Antibody substitutions against the transcription antitermination protein NusB

Target, transcription antitermination protein NusB from Candidatus Hepatoplasma crinochetorum: MNAKFDYSDRKKMIYFFYKQFLLEQIEEKMIEDLHQNFSEYHFSEQEEKEVLKIINNFSELKLKIKKVLPSDWKWERINNLEKSILIYTAAEMIIFKQKKAIAIDNAIKYAKKYCDLKTYRLLNLILDKIEI
Starting antibody Fv (H: is the heavy chain, L: the light chain, each numbered sequentially from its first residue): VH: QVQLQQSDAELVKPGASVKISCKASGYTFTGRNLHWVKQKPEQGLEWIGYIVTKNGYTKYNEKFKGKATLTADKSSSTAYMQLNSLTSEDSAVYFCKMHIKSYWGQGTTLTVSS VL: DIVMTQSQKFMSTSLGNRVSVTCKASQNIIKAVAWFQQKPGQSPKTLIYSASKRQSGVPDRFTGSGSGTDFTLTINNVQSEDLAEYFCQQYYLSTETFGGGTKLEIK

This is the structural model for those sequences.
């Protein structure tokens, strides 16, 4: 993602994946939702392609996050908004080649605004350990 | 029973415009996007675009931008495709169809002849 | 754009046989593939969506398989009414594309 690091653009991506986790959608259903409800998301053509790349790599991204969870954490314990922030931020680092420190900082800023106090600390711990 | 009923075949002159209709029944019209597809004899199928019947949002294959215009009328559960500046290359069968779990209309044959 | 390639343009078989129609996508499309049947002079009829899920009313002798780039429509116990052309379609991108088709002949 060589686009501007606009806070509002990240919000759209996080919202999309939050919805997919909330509805427990598998990848095929994420594609269906993207196309059926496209006007709801206000994506540009480039953003649509980026969402599809994340969906295409969804299992790999999830695996990379799971590998670095603290030993007493399970994926199921992470709430849907936290999952969405993790997936999108991992995609920024791994797929779109954003600098790790920048991706994490943006994720933490988002988490401080919308999540519990302990959440941003957990996200920082996990995201810092993700292997690119 | 889901049905997509298209308007009758058209014979038109080059340069004219035509408006093909696709009337939906047997499901909630605003709940599914409608797609349009072109098929020429002995050629493949070409996707033209879709319309979100709920709010009128459209997306087009780049090849058909300026050629096709998609609209929908929620009150009659009918989608429309207008084709402009017709040439012999527009002679084809045109289908409307639903996205995912596709149900297809019966097709509308367009013949553009001088 | 995603190119959908059906390498066999024509296939011939006998009643009761099994045939497999193949389709290759130019990139990973997960399972966002549909298969449809078109008999001469008729509109297409959807057989399979999501690579392997049968549309309502389609006989169970039609099966779909594959994920990623390689997809197969299998027709078991071929019947005379299966004389048709078979197309794959990707809907991974909103700009849907179709395979070139495979015409099935029954000896």
């Amino acid at each position: 993602m060589n686009a501007k690091f606009d806070y509002s653009d990240r919000k759209k991506m996080i919202y999309f994946f939050y919805k997919q986790f909330l509805l427990e959608q598998i990848e095929e259903k994420m594609i269906e939702d993207l196309h059926q409800n496209f006007s709801e998301y206000h994506f540009s053509e480039q953003e649509e392609k980026e969402v599809l790349k994340i969906i295409n790599n969804f299992s790999e991204l999830k695996l990379k996050i799971k590998k670095v969870l603290p030993s007493d954490w399970k994926w199921e314990r992470i709430n849907n908004l936290e999952k969405s922030i993790l997936i999108y931020t991992a995609a920024e680092m791994i797929i779109f080649k954003q600098k790790k420190a920048i991706a994490i900082d943006n994720a933490i800023k988002y988490a401080k605004k919308y999540c519990d106090l302990k959440t941003y600390r957990l996200l920082n711990l996990i995201l810092d350990k993700i292997e690119i | 029973q889901v049905q997509l009923q298209q308007s009758d075949a058209e014979l038109v002159k080059p340069g004219a415009s035509v408006k093909i209709s696709c009337k939906a029944s047997g499901y909630t019209f605003t709940g599914r996007n409608l797609h349009w597809v072109k098929q020429k004899p002995e050629q493949g199928l070409e996707w033209i675009g879709y319309i979100v019947t709920k709010n009128g949002y459209t997306k087009y294959n780049e090849k058909f931008k300026g050629k096709a215009t998609l609209t929908a009328d929620k009150s009659s559960s009918t989608a429309y495709m207008q084709l402009n500046s017709l040439t012999s290359e527009d002679s084809a069968v045109y289908f409307c169809k639903m996205h995912i779990k596709s149900y297809w209309g019966q097709g509308t044959t367009l013949t553009v002849s001088s | 754009d995603i190119v959908m390639t059906q390498s066999q343009k024509f296939m011939s078989t006998s009643l009761g046989n099994r045939v497999s129609v193949t389709c290759k996508a130019s990139q990973n499309i997960i399972k966002a593939v549909a298969w449809f049947q078109q008999k001469p002079g008729q509109s297409p009829k959807t057989l399979i969506y999501s690579a392997s899920k049968r549309q309502s009313g389609v006989p169970d002798r039609f099966t779909g398989s594959g994920s990623g780039t390689d997809f197969t429509l299998t027709i078991n116990n071929v019947q005379s009414e299966d004389l048709a052309e078979y197309f794959c379609q990707q809907y991974y991108l909103s700009t849907e594309t179709f395979g070139g088709g495979t015409k099935l002949e029954i000896k």

Nobody has measured binding here; the structures and the effects of each change alike are computed by a model that predicts structure.

1. What does L:p.Leu93Tyr do to the starting design, the first current lead? L:Leu93 sits in CDR-L3, where it makes only marginal contact with target His35 and Leu52.
Result: The substitution is predicted to leave binding about where it was, so the starting design remains the current lead. L:Tyr93 now rests against target Lys49 and Leu52. The larger aromatic side chain finds more to touch, yet the contacts do not show why this brings no predicted gain.

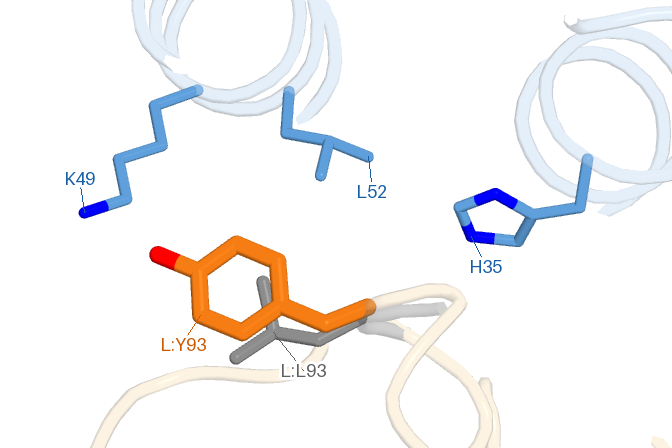
Close-up of L:p.Leu93Tyr, with the old side chain in gray, the new one in orange and target His35, Lys49 and Leu52 in blue. These views use one predicted model apiece and draw its polar contacts as dashes; the text follows the consensus of the predictions, so the two can differ.

2. Can an aliphatic side chain stand in for the tyrosine in H:p.Tyr57Ile? In CDR-H2 of the current lead, H:Tyr57 lies against target Phe38 and Ser39.
Result: The variant is expected to be a weaker binder and is not carried forward. H:Ile57 keeps no steady contact with the target. Elsewhere, H:Asn33 and H:Asn55 lose hydrogen bonds to the His35 backbone and to Ser39, while H:Lys59 trades its salt bridge with Glu48 for one with Glu45. L:Ile30 and L:Ala32 gain contact with Ile31, without a predicted net benefit. Losing the aromatic ring beside Phe38 is a likely part of the cause.

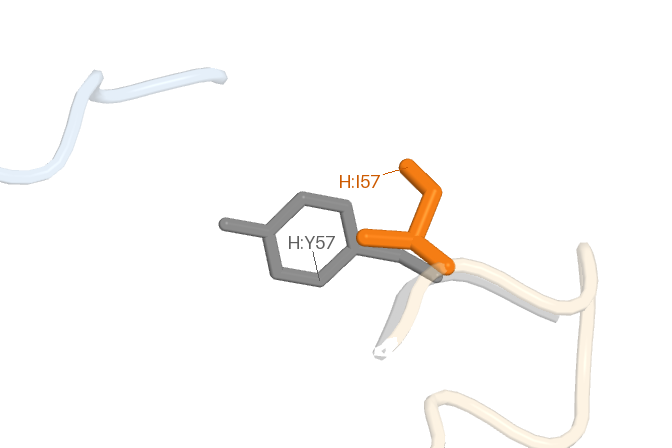
Close-up of H:p.Tyr57Ile, with the old binder laid onto the new pose and no target residue close enough to be drawn.

3. What changes when a nonpolar residue becomes polar, as in H:p.Val52Asn? H:Val52 is also in CDR-H2, but it has no steady contact with the target.
Result: This one comes out ahead in the prediction and becomes the current lead. H:Asn52 lightly touches target Gln36 and Ser39. A polar side chain plausibly suits these polar neighbors, though such slight contact may not be the whole explanation.

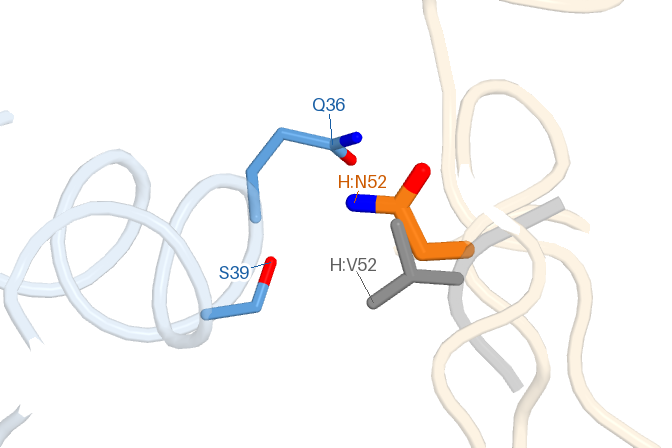
Close-up of H:p.Val52Asn, with target Gln36 and Ser39 drawn.

4. Would a positive charge serve in CDR-L1, through L:p.Ile30Lys? In the current lead, L:Ile30 nestles against target Glu27, Ile55 and Asn56.
Result: The substitution is predicted to diminish binding, and the lead stays as it was. L:Lys30 forms a salt bridge with Glu27 and still meets Asn56, but contact with Ile55 is gone. On the heavy chain, H:Asn33 loses its hydrogen bonds and side-chain contact with Gln36, while H:Thr30, H:Arg32 and H:Thr53 form new hydrogen bonds to Asn37. The added salt bridge probably does not repay the lost nonpolar contact.

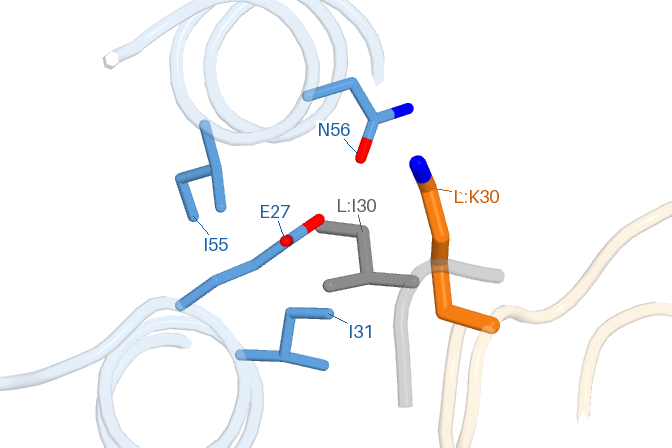
Close-up of L:p.Ile30Lys, with target Glu27, Ile31, Ile55 and Asn56 drawn.

5. How does a long, charged side chain fare at the earlier tyrosine position, in H:p.Tyr57Arg? H:Tyr57 still lies against target Phe38 and Ser39 in the current lead.
Result: It falls far behind in the prediction and is set aside. The model does not settle on a reliable placement for the variant, so there are no new contacts to interpret. As with isoleucine in round 2, the aromatic ring is gone, which may be what the two losses share.

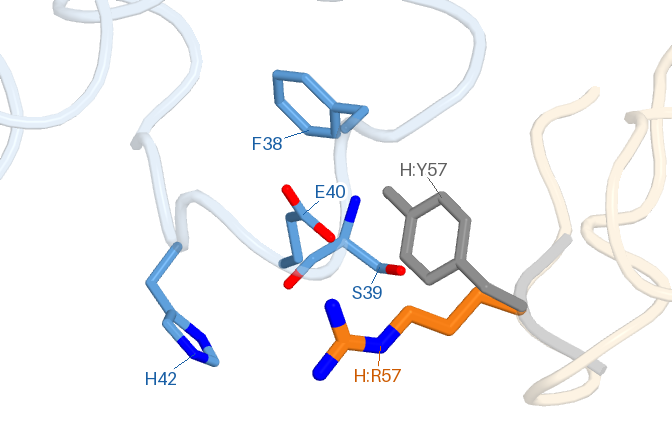
Close-up of H:p.Tyr57Arg, with the variant laid onto the earlier design's pose and target Phe38, Ser39, Glu40 and His42 drawn.

6. Does arginine suit a position that faces an acidic residue, as in H:p.Ile100Arg? H:Ile100, in CDR-H3, sits against target Glu32.
Result: The variant is a much poorer predicted binder, so the current lead holds. H:Arg100 does form a salt bridge with Glu32, but it also comes near Lys29, which carries the same charge. H:Lys59 gains a salt bridge with Glu45, while H:Asn33 loses its contacts with Gln36. Repulsion from Lys29 may offset part of what the new salt bridges offer.

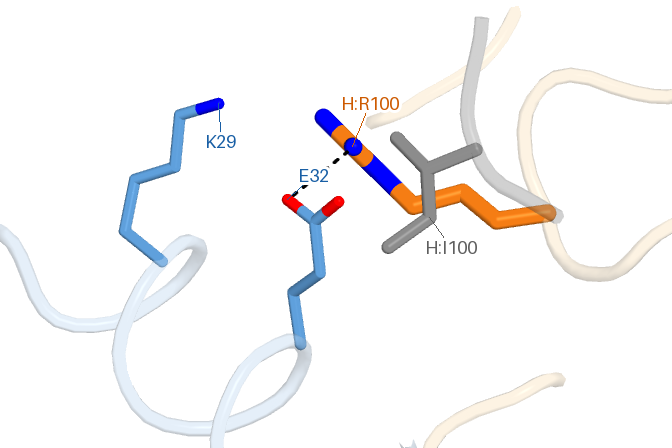
Close-up of H:p.Ile100Arg, with target Lys29 and Glu32 drawn.

7. Is there room for a bulky aromatic residue in CDR-L3, through L:p.Ser94Tyr? The small L:Ser94 rests against target His35 in the current lead.
Result: Binding is predicted to diminish sharply, and the substitution is dropped. No trustworthy arrangement of the complex emerges, so the contacts cannot explain the loss. The large increase in size is a reasonable suspect.

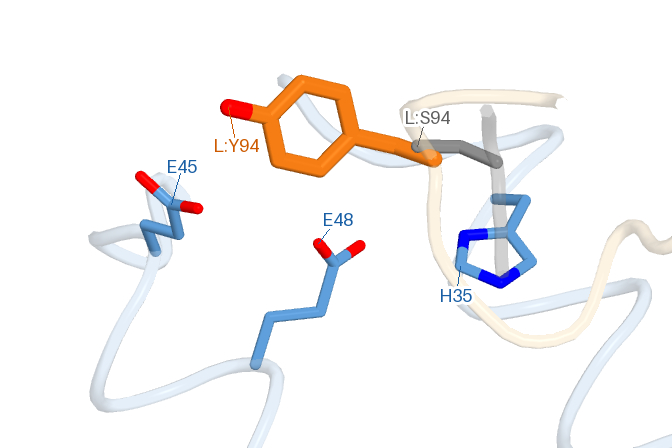
Close-up of L:p.Ser94Tyr, with target His35, Glu45 and Glu48 drawn.

8. What follows from putting an acid in CDR-L3, with L:p.Tyr91Asp? L:Tyr91 has only light contact with target Ile31, Glu32 and His35.
Result: The variant is expected to be a far weaker binder, and the lead is unchanged. Its predicted placement is too uncertain to read contacts from. A negative charge introduced close to Glu32 would tend to be repelled, which may contribute.

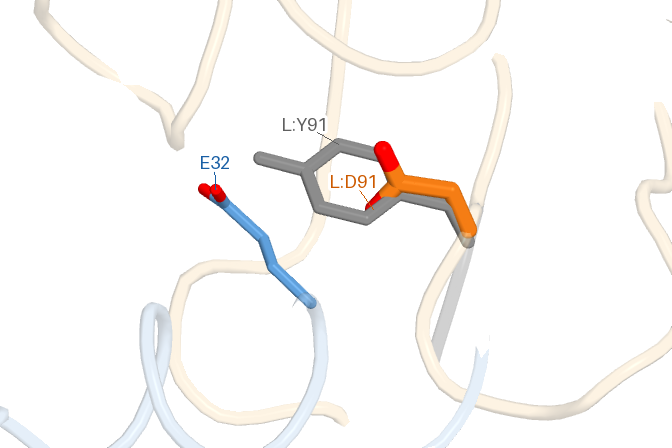
Close-up of L:p.Tyr91Asp, with the variant laid onto the earlier design's pose and target Glu32 drawn.

9. Does L:p.Leu93Tyr, first tried in round 1, behave the same way now that the lead carries H:Asn52? L:Leu93 again makes only marginal contact with target His35 and Leu52.
Result: This time the substitution is predicted to boost binding, and it joins the current lead. L:Tyr93 again rests against Lys49 and Leu52, and the backbone of L:Asn28 gains a hydrogen bond to Asn56. The tyrosine's broader contact may help, but the contacts do not settle why the outcome differs from round 1.

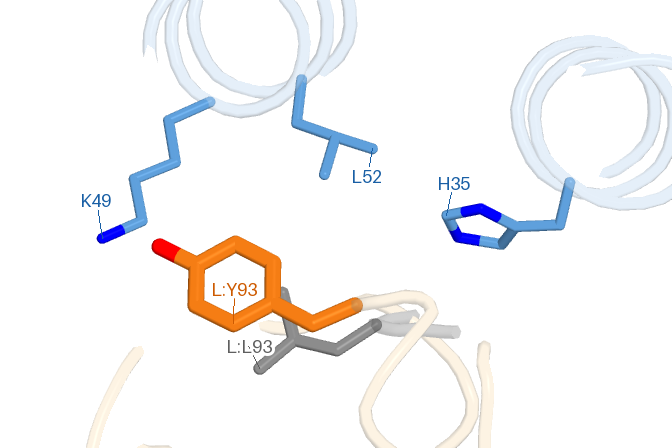
Close-up of L:p.Leu93Tyr in the later lead, with target His35, Lys49 and Leu52 drawn.

10. Does the updated lead tolerate L:p.Ile30Lys, the substitution from round 4? L:Ile30 now lies against target Ile55 and Asn56.
Result: The variant comes out far behind in the prediction and is not kept. L:Lys30 once more pairs with Glu27 and touches Asn56, without contacting Ile55. L:Asn28 also loses its side-chain hydrogen bond and packing contact with Asn56. Both rounds fit the idea that a nonpolar side chain is preferred here over a charged one.

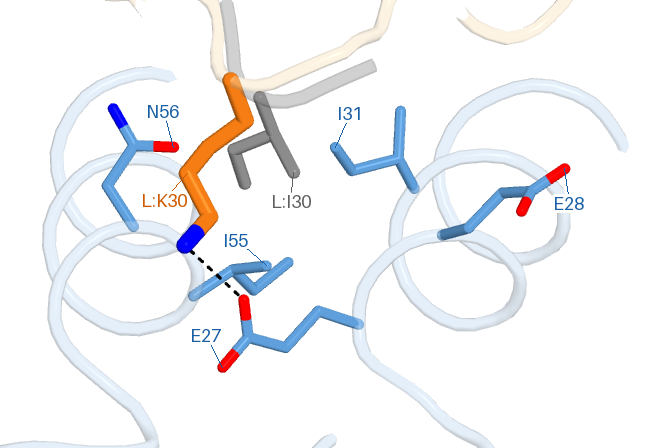
Close-up of L:p.Ile30Lys in the later lead, with target Glu27, Glu28, Ile31, Ile55 and Asn56 drawn.

11. What happens when a large side chain is cut down, in H:p.Tyr50Thr? H:Tyr50, in CDR-H2, only grazes target His35 and Phe38.
Result: The smaller residue makes a better predicted binder, and this version becomes the current lead. H:Thr50 itself only brushes Phe38, but H:Asn52 and H:Lys59 now both lie against that ring. L:Ile30 gains contact with Ile31, while L:Ser94 loses its contact with His35. The reduced bulk may let the neighbors approach Phe38 more closely.

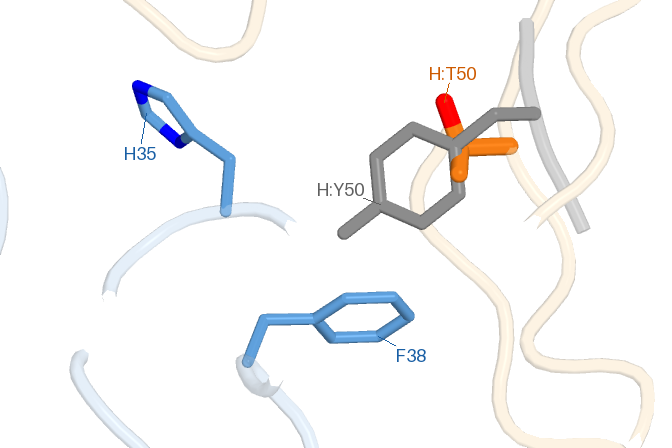
Close-up of H:p.Tyr50Thr, with target His35 and Phe38 drawn.

12. Does the shape of the aliphatic side chain matter in H:p.Ile100Leu? H:Ile100, in CDR-H3, still rests against target Glu32.
Result: The prediction separates the two hardly at all, so isoleucine stays in the lead. H:Leu100 keeps the same contact with Glu32. The two side chains are alike in size and polarity, which fits the near tie.

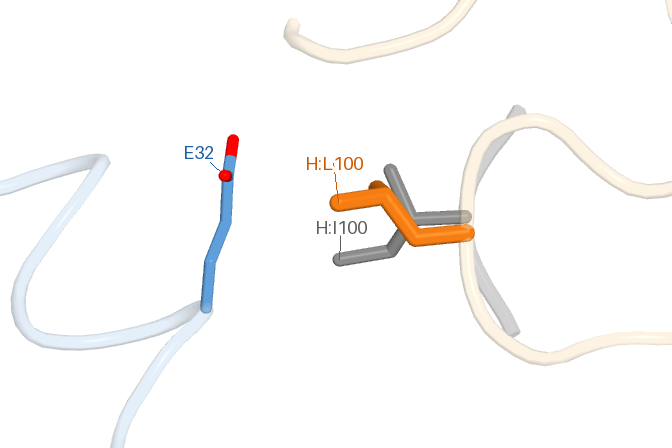
Close-up of H:p.Ile100Leu, with target Glu32 drawn.

13. Can glutamate replace a well-connected tyrosine in CDR-L3, through L:p.Tyr92Glu? L:Tyr92 lies against target Ile31 and Leu52, its side chain hydrogen-bonds to Asn56 and the Leu52 backbone, and its own backbone hydrogen-bonds to His35.
Result: The substitution is predicted to weaken binding severely, and the lead stands. The model offers no dependable pose for it. Replacing an aromatic ring with a charged group beside two nonpolar residues is a likely contributor.

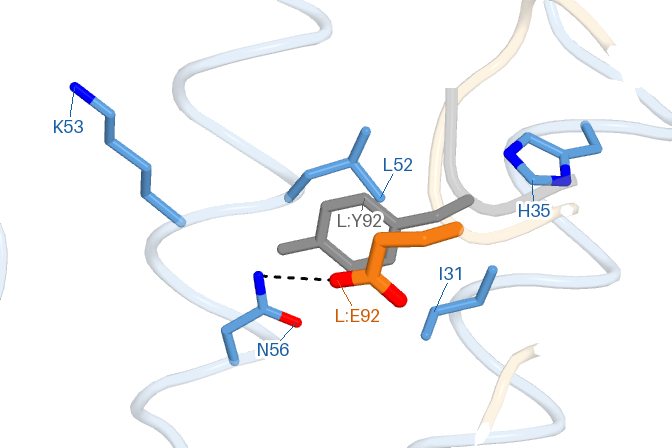
Close-up of L:p.Tyr92Glu, with target Ile31, His35, Leu52, Lys53 and Asn56 drawn.

14. Does L:p.Ser94Tyr, from round 7, fit the changed lead any differently? L:Ser94 now hydrogen-bonds to target Glu48 through both its backbone and its side chain.
Result: Again the variant is expected to be a much weaker binder, and it is left out. L:Tyr94 rests against Glu45 instead. L:Asn28, L:Ile30 and L:Tyr93 lose contacts with Asn56, Ile31 and Leu52 respectively, and H:Lys101 comes near the like-charged Lys29. The extra bulk probably disturbs the surrounding light-chain contacts.

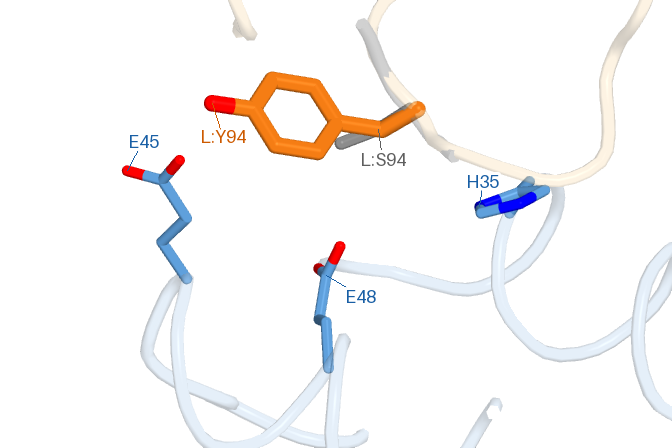
Close-up of L:p.Ser94Tyr in the later lead, with target His35, Glu45 and Glu48 drawn.

15. What does a purely nonpolar ring do in CDR-H3, with H:p.His99Phe? H:His99 lies against target Gln36 in the current lead.
Result: The substitution moves ahead in the prediction and is carried forward. H:Phe99 contacts Glu32 and His35 as well as Gln36. Its larger aromatic ring may account for the wider contact.

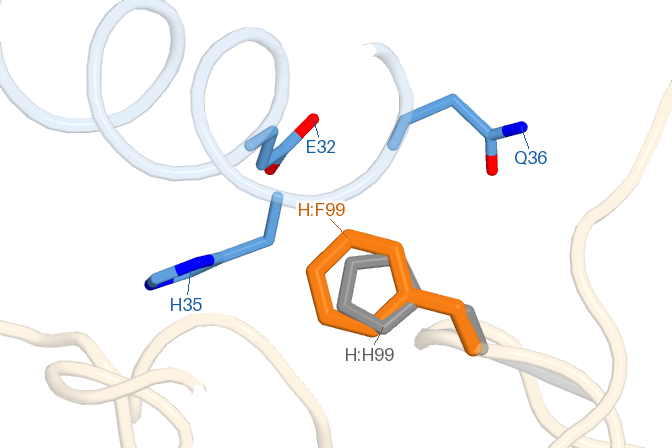
Close-up of H:p.His99Phe, with target Glu32, His35 and Gln36 drawn.

The overall best is the version from round 15, which combines H:p.Tyr50Thr + H:p.Val52Asn + H:p.His99Phe + L:p.Leu93Tyr and is predicted to bind far better than the starting design.

Final design: VH: QVQLQQSDAELVKPGASVKISCKASGYTFTGRNLHWVKQKPEQGLEWIGTINTKNGYTKYNEKFKGKATLTADKSSSTAYMQLNSLTSEDSAVYFCKMFIKSYWGQGTTLTVSS VL: DIVMTQSQKFMSTSLGNRVSVTCKASQNIIKAVAWFQQKPGQSPKTLIYSASKRQSGVPDRFTGSGSGTDFTLTINNVQSEDLAEYFCQQYYYSTETFGGGTKLEIK

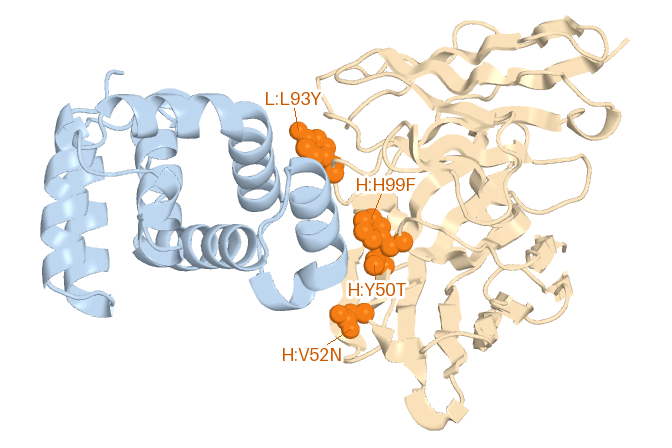
The whole final complex, with the target in pale blue, the binder in pale orange and the side chains that differ from the start shown as orange spheres.

What does this target want from a binder? On the heavy chain, the predictions favor an aromatic residue at H:57, beside Phe38 and Ser39, and phenylalanine over histidine at H:99. They favor a small residue at H:50 and a polar one at H:52. At H:100, isoleucine and leucine serve about equally, while arginine is disfavored despite its salt bridge with Glu32.

On the light chain, they favor a nonpolar residue at L:30, near Ile55, and tyrosine at L:91 and L:92. A small serine is preferred at L:94, near Glu48. Tyrosine at L:93 helps in the later lead but not in the starting design, so its value seems to depend on context.

What is best avoided? The predictions count against acids at L:91 and L:92, bulk at L:94, and giving up nonpolar contact for a single new salt bridge at L:30.